Designing a minibinder against a Neisseriaceae Rhs protein

The target is the type IV secretion protein Rhs from Neisseriaceae, possibly just one domain of it. Its binding site combines helices and loops rich in tryptophan, leucine and arginine.

Target sequence: MANPAAAAQMKAVRGLSAAEIALAQTVFQHGIDYAAVRIYAGAWWLRSPNMAVAPGNGIYFPPAHCCADFAAGSLGQQAWLIHELTHVWQHQQGFPLWWGGLLLGLRGAYLRRRGYRYPPPVQIAHLGCLNMEQQADVLAHYFLACQPAHTPYQPHIPQYRRLLRPFWANPHDARLLPRY

The starting binder has 65 residues and meets the site with two helices and a looping tail: DDDDDDEEIDKKVIEQYAKIGKFGLDNPGDDSDDVRREYLKLSLELQDLFAEANKDDDGYHPSFF

The predicted pose of the binder on its target:
Amino acid sequence: MANPAAAAQMKAVRGLSAAEIALAQTVFQHGIDYAAVRIYAGAWWLRSPNMAVAPGNGIYFPPAHCCADFAAGSLGQQAWLIHELTHVWQHQQGFPLWWGGLLLGLRGAYLRRRGYRYPPPVQIAHLGCLNMEQQADVLAHYFLACQPAHTPYQPHIPQYRRLLRPFWANPHDARLLPRY
Amino acid sequence: DDDDDDEEIDKKVIEQYAKIGKFGLDNPGDDSDDVRREYLKLSLELQDLFAEANKDDDGYHPSFF
């Protein structure tokens, strides 16, 4: 019978590449156990062509949006990876993503990204003031702000760094976990 | 067009989240095949409703868990 490693590769599952880890480390530093992360190109239970799901250490992208290496992809594809890795961090720190997502869904947060919007970074007291999707977008937008291309996030780099400084100091601090 | 009613589909999405939440509260800790099958059915229905509600969104998409 096929050994488990060979079977896993035939299922189009993979870990993060070294370049993807380097990209993620610009945001999360050592806050994520990167070796535990698995990228899946689709799943039988994931029917949507435009939705990613990160139910733990796995990130399931629709096949059309699953780069072989996100570090070689567009800035948008890279920001998407950062967004999903934020959910991995939330999971690794014990946040109940299923319950958090359900409560957001009941409030209509996923409709037209209503619950993803956050106030200007200067008005945010700390990361724990944000819901799980707002946190993921803040970290993805910080990633974009730091890129050489001009983005609308670039002027806010000092404020993003202020928000992330407690994360960099102690990514296991329970006060960083998102609001419900 | 006059056939696009975002309020109607939005309501269906929220109602589906409510069905999923109620089903979870009614079946705490139950991992039987029937319960798992119902969760899958409800989740697939949510995904279809959600895709229709957000069909014009070109950004990266929300995560579910």
């Amino acid at each position: 019978m096929a050994n488990p490693a060979a079977a896993a590769q035939m299922k189009a599952v993979r870990g993060l590449s070294a370049a993807e880890i380097a990209l993620a480390q610009t945001v999360f530093q050592h806050g994520i156990d990167y070796a535990a992360v698995r990228i899946y190109a689709g799943a039988w239970w994931l029917r949507s062509p435009n939705m990613a799901v990160a139910p733990g250490n796995g990130i399931y992208f629709p096949p059309a949006h699953c780069c072989a290496d996100f570090a070689a992809g567009s800035l948008g594809q890279q920001a998407w990876l950062i967004h999903e890795l934020t959910h991995v961090w939330q999971h690794q720190q014990g946040f109940p993503l299923w319950w958090g997502g359900l409560l957001l869904g009941l409030r209509g947060a996923y409709l037209r990204r209503r619950g993803y919007r956050y106030p200007p970074p200067v008005q945010i007291a700390h990361l724990g003031c944000l819901n799980m999707e707002q946190q993921a977008d803040v970290l993805a937008h910080y990633f974009l702000a730091c890129q050489p291309a001009h983005t609308p996030y670039q002027p806010h780099i000092p404020q993003y760094r202020r928000l992330l400084r407690p994360f960099w100091a102690n990514p296991h601090d329970a006060r960083l976990l998102p609001r419900y | 067009d006059d056939d696009d009613d975002d309020e109607e589909i939005d309501k269906k999405v929220i109602e589906q989240y409510a069905k999923i939440g109620k089903f979870g509260l009614d079946n705490p800790g139950d991992d039987s095949d029937d319960v798992r099958r119902e969760y899958l059915k409800l989740s697939l229905e949510l995904q279809d409703l959600f895709a229709e509600a957000n069909k014009d969104d070109d950004g990266y998409h929300p995560s579910f868990f």

Every structure and binding effect described here is a computer prediction, not a measurement. Each step mutates the parent sequence, meaning the best binder so far, and is compared with it.

What does H61P do in the binder's tail? The histidine lies against target N50 and W80 and hydrogen-bonds to the N50 backbone. Predicted affinity hardly changes, so the parent sequence stays. Proline keeps only the W80 contact, suggesting that the bond is dispensable.

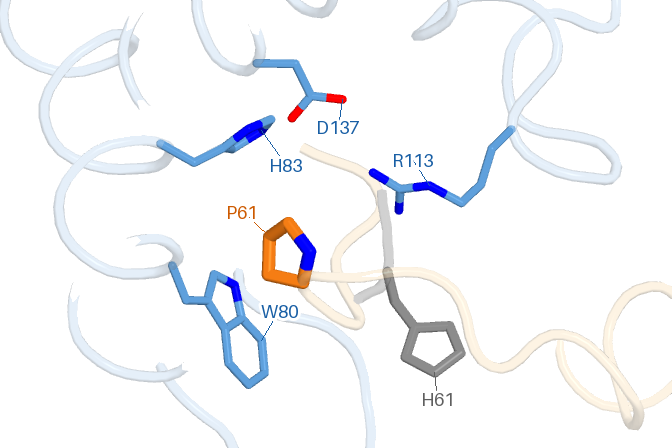
H61P near target W80 and H83, with the old side chain gray, the new one orange and target residues blue. In every panel, a dashed line is a polar contact in that particular model; the description keeps to bonds found in a majority of the models.

How do L40E, D48A and Y60F fare together? On the second helix, L40 rests on target W44 and W45, and D48 forms a salt bridge with R47; tail residue Y60 grazes R113. The variant ranks about level and is set aside. Glutamate still meets both tryptophans, the salt bridge disappears, and phenylalanine reaches target H65 and W80 while its backbone bonds to R113. Gains and losses may cancel.

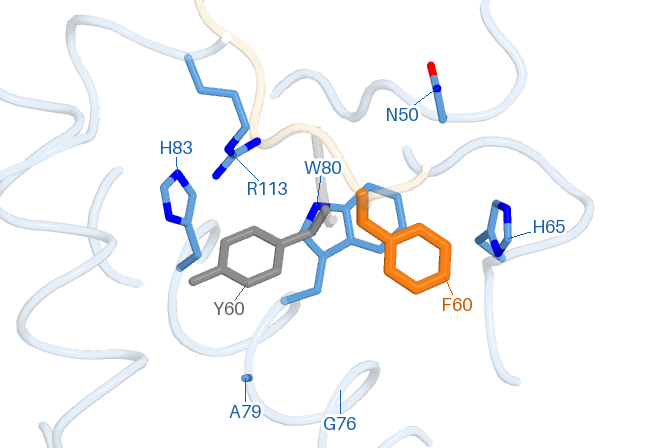
Y60F with target H65, W80 and R113.

What about F64M and F65E at the tail's tip? Both phenylalanines only brush the target, around V53. The modelled interaction is about as strong, and neither mutation is kept. The pose shifts, with methionine against target L75 and L144 and glutamate just reaching P152, so the tip seems loosely anchored.

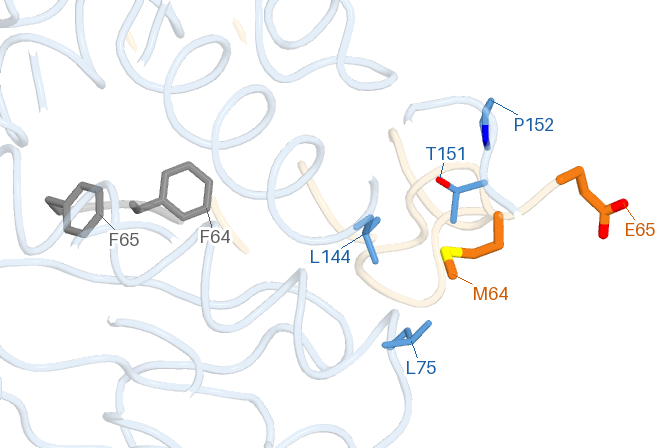
F64M and F65E with target L75, L144 and P152.

What happens with D10I, I20A and L40W? On the first helix, D10 touches target L111 and pairs with R112, while I20 skims W98; L40 sits on W44 and W45. The design ranks far lower, with no reliable placement on the target. Losing the charge pair or crowding the tryptophans could be responsible.

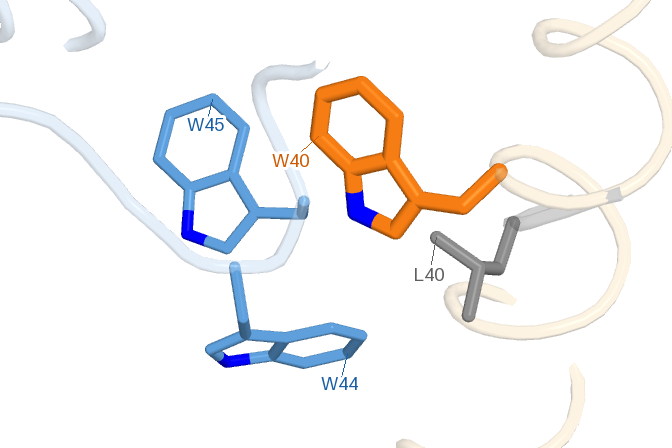
L40W, overlaid on the parent's pose, with target W44 and W45.

And D10A with Y60F and F65L? The aspartate pairs with target R112, whereas the two aromatics have only glancing contacts. This variant is predicted to bind much worse, and its pose is uncertain. Both variants lacking D10 fare badly, which points to its salt bridge, although neither tests it alone.

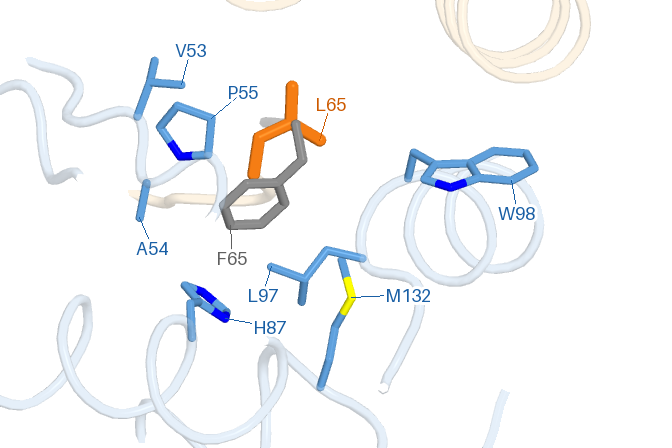
F65L with target V53, L97 and W98.

How does the tail respond to H61Y and P62I? H61 contacts target N50 and W80, while P62 sits at the fringe of M51, A52, Y110 and Y116. The modelled interface improves, and this becomes the parent sequence. Tyrosine makes backbone-to-backbone hydrogen bonds with target N50 and A52. Isoleucine nestles against H87, Y116 and E133, its backbone bonding to Y116. Replacing proline frees a backbone NH and may help the tail settle, but the pair shares the credit.

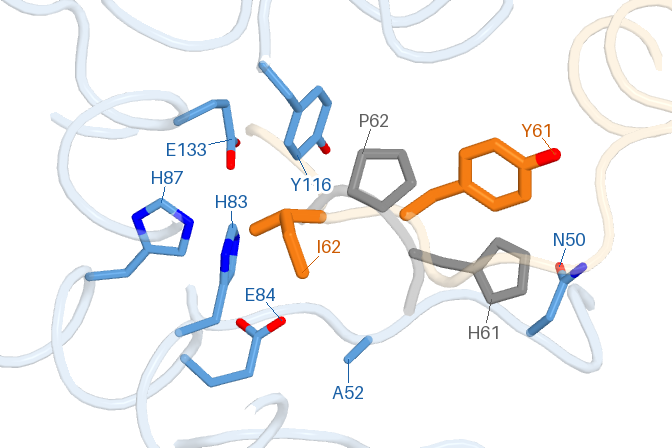
H61Y and P62I with target N50, A52, H87, Y116 and E133.

What comes of A51I with Y61P? A51, on the second helix, has no lasting contact, while Y61 bonds to target N50 and A52. Predicted affinity is lower. Isoleucine reaches target S48, and proline moves to W80, H83 and R113. The lost backbone bonds may matter, but so may the added bulk at 51.

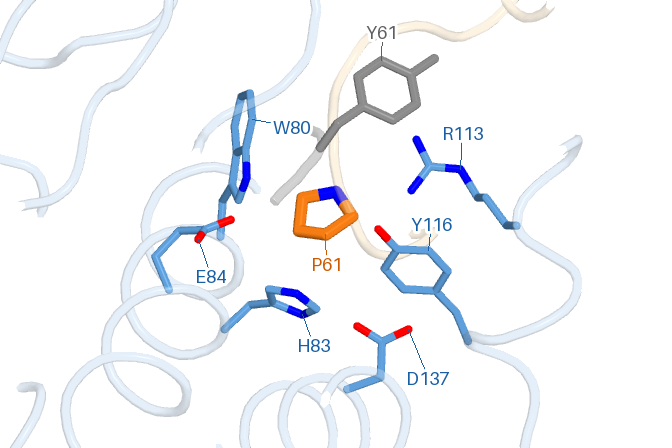
Y61P with target W80, H83 and R113.

What do L40I, F50N and N54K do to the second helix? L40 covers target W44 and W45, F50 lies against M51 and Y110, and N54 hydrogen-bonds to the backbone of Y110 and R112. The modelled interface deteriorates sharply. Isoleucine keeps both tryptophans, but positions 50 and 54 disengage. The likely cost is losing a hydrophobic patch together with its neighboring polar anchor.

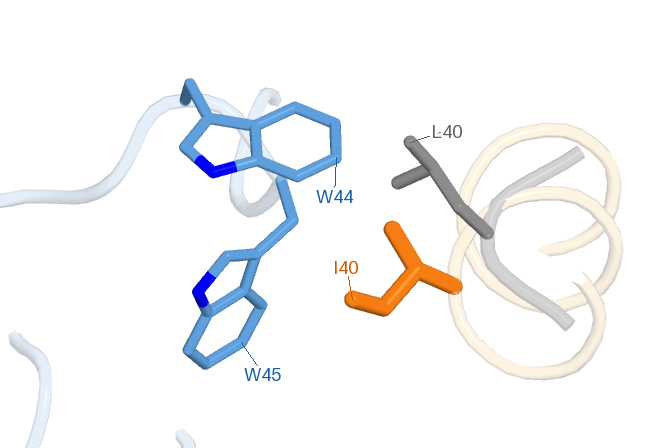
L40I with target W44 and W45.

What if V13A and Q47N shorten two side chains? V13, on the first helix, touches target L111. Q47, on the second, lies along L46 and hydrogen-bonds to the backbone of W45, R47 and S48. The result ranks far lower, without a dependable pose. Asparagine may be too short for those bonds, and alanine may leave L111 exposed.

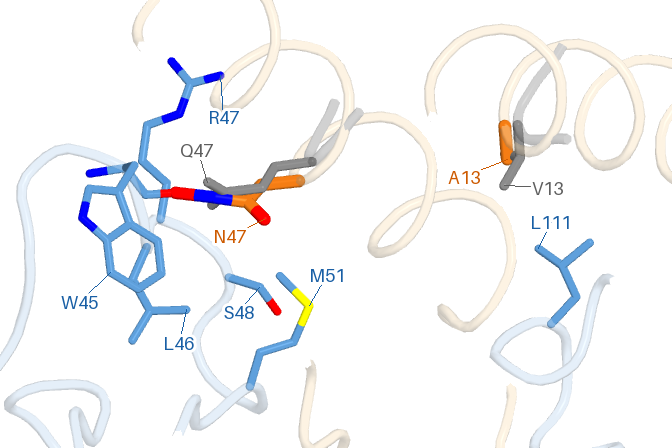
Q47N and V13A with target W45, R47, S48 and L111.

How do L40P and F65Y compare? L40 spans target W44 and W45, and in this parent F65 meets W45 and V53. The modelled interaction gets weaker. Tyrosine bonds to the target's A54 backbone and touches L97, W98 and M132, but proline retains only W44, and binder I14 and N54 lose contacts. Proline plausibly distorts the helix.

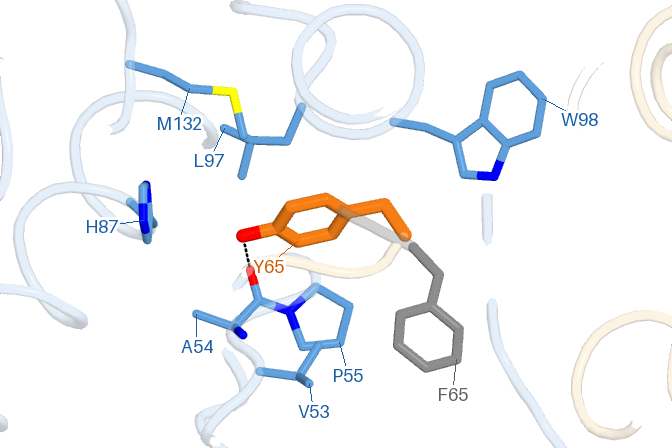
F65Y with target A54, L97, W98 and M132.

What does F64M do alone? Here the phenylalanine rests on target G101 and Y110. The ranking is essentially unchanged, and the parent sequence stands. Methionine finds no consistent partner, so the ring's contacts probably contribute little.

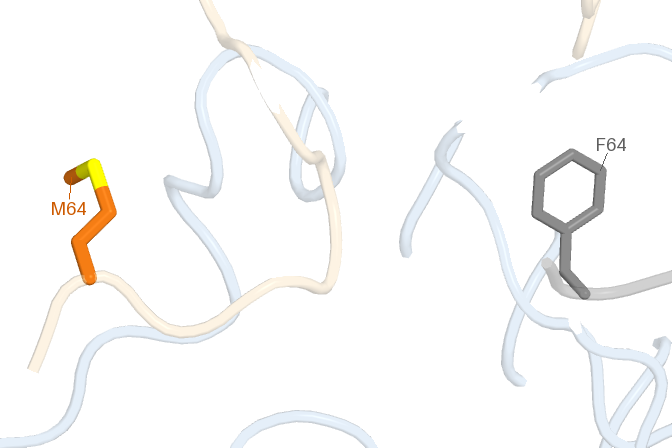
F64M in the binder's tail.

What is the effect of A53P, late in the second helix? The alanine's backbone hydrogen-bonds to target R112. The mutant is predicted to bind worse. Proline touches target N50 instead, and neighboring binder N54 loses its bonds to Y110 and R112, probably because the rigid ring disturbs the helix end.

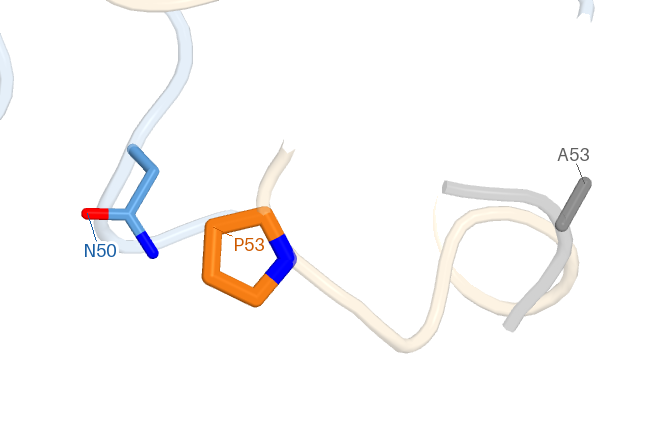
A53P with target N50.

Where do L44E, Y61I and S63F lead? L44, on the second helix, contacts target W45 and R47; Y61 bonds to the N50 and A52 backbone; S63 touches M51 and also bonds to A52. Predicted affinity drops. Glutamate keeps only R47, isoleucine meets M51, and phenylalanine has no stable contact. Uncovering W45 and loosening the tail could both contribute.

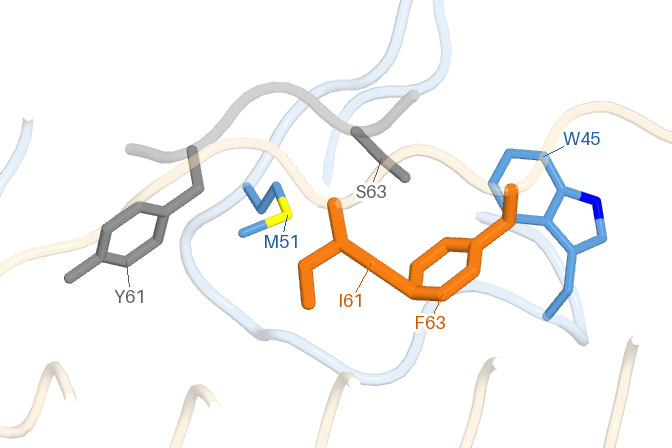
Y61I and S63F with target W45 and M51.

What does G24K change on the first helix? The glycine scarcely reaches target W98. This design is predicted to bind better and becomes the parent sequence. Lysine lies against target W98 and W99, and binder Y39 gains a hydrogen bond to W98. Lysine's hydrocarbon stem likely covers ring surface that glycine cannot, and it may also steady the helix.

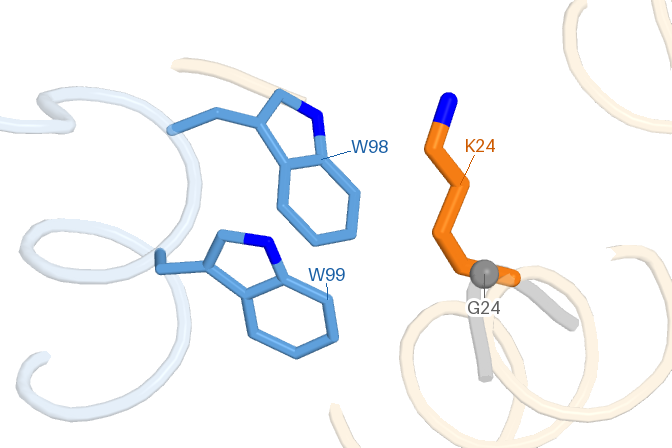
G24K with target W98 and W99.

How about K24Q with Q47D? K24 contacts target W98 and W99, and Q47 bonds to the backbone of W45, R47 and S48. The modelled interaction gets much weaker. Glutamine at 24 only grazes W98, while aspartate touches S48 without any of those bonds. It is shorter and lacks an amide donor. Both replacements of Q47 accompany large losses, though neither comes alone.

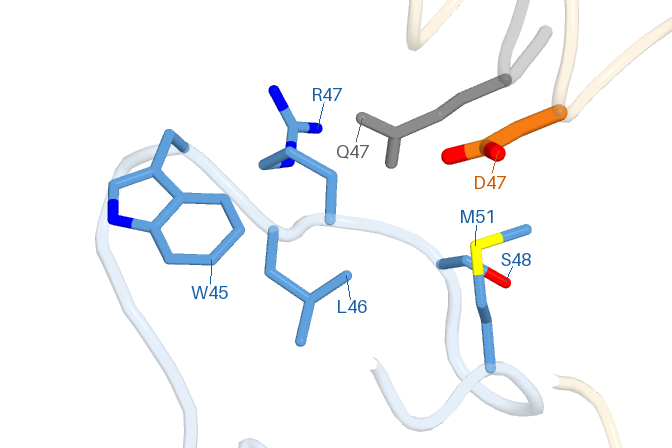
Q47D with target W45, R47 and S48.

What follows from K24V by itself? The lysine spans target W98 and W99. Predicted affinity holds about steady, and the parent keeps its lysine. Valine still meets W98, suggesting that nonpolar contact there matters more than charge.

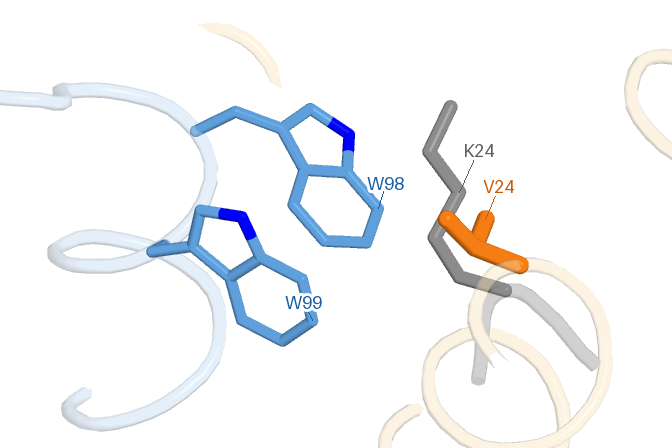
K24V with target W98 and W99.

What do D6Q, F50L and Y61P do together? D6, early in the first helix, has no regular partner; F50 lies on target M51 and Y110, and Y61 on N50. The variant ranks higher and all three are kept. Glutamine reaches target R112, leucine preserves both hydrophobic contacts, and proline meets W80. The added R112 contact may help, but no mutation is isolated. Proline at 61 has now appeared in level, lower and higher ranking designs, which its contacts do not explain.

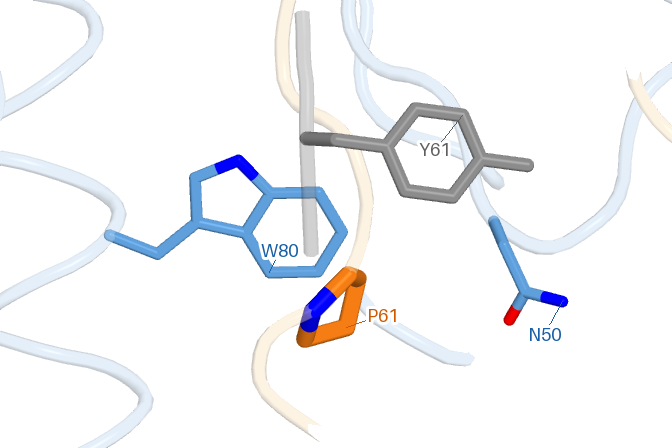
Y61P with target N50 and W80.

The best design carries D6Q, G24K, F50L, H61P and P62I relative to the start. It is predicted to bind far better, with a confidently modelled interface.

Final sequence: DDDDDQEEIDKKVIEQYAKIGKFKLDNPGDDSDDVRREYLKLSLELQDLLAEANKDDDGYPISFF

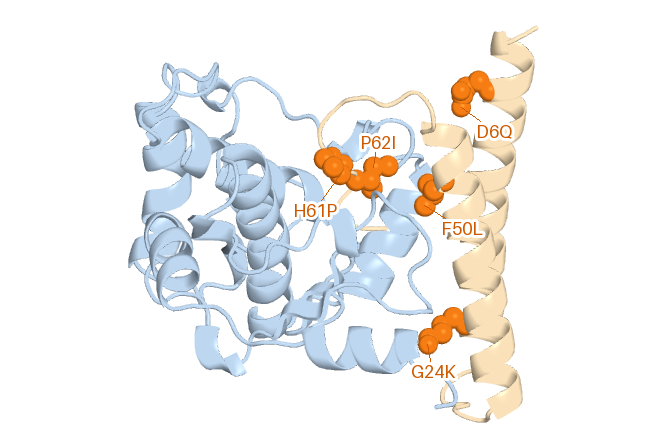
The final complex, with the target pale blue, the binder pale orange and changed side chains as orange spheres.

The predictions favor a binder that covers this target's hydrophobic surface and hydrogen-bonds to its loop backbone. On the first helix, that means aspartate at 10 for target R112, nonpolar contact from V13 to L111 and from Y17 to L102 and L106, and lysine or valine at 24 against W98. On the second, it means leucines at 40 and 44 near target W45, a hydrophobic residue at 50 for M51 and Y110, and the amides of Q47 and N54 for the backbone. Isoleucine at 62 features in every improved design, while positions 61 and 64 are more permissive.

The predictions argue against proline at 40 or 53, shortening Q47, removing D10's charge, and replacing 50 and 54 together with asparagine and lysine. Of these, only the warning about proline at 53 rests on a mutation tested alone.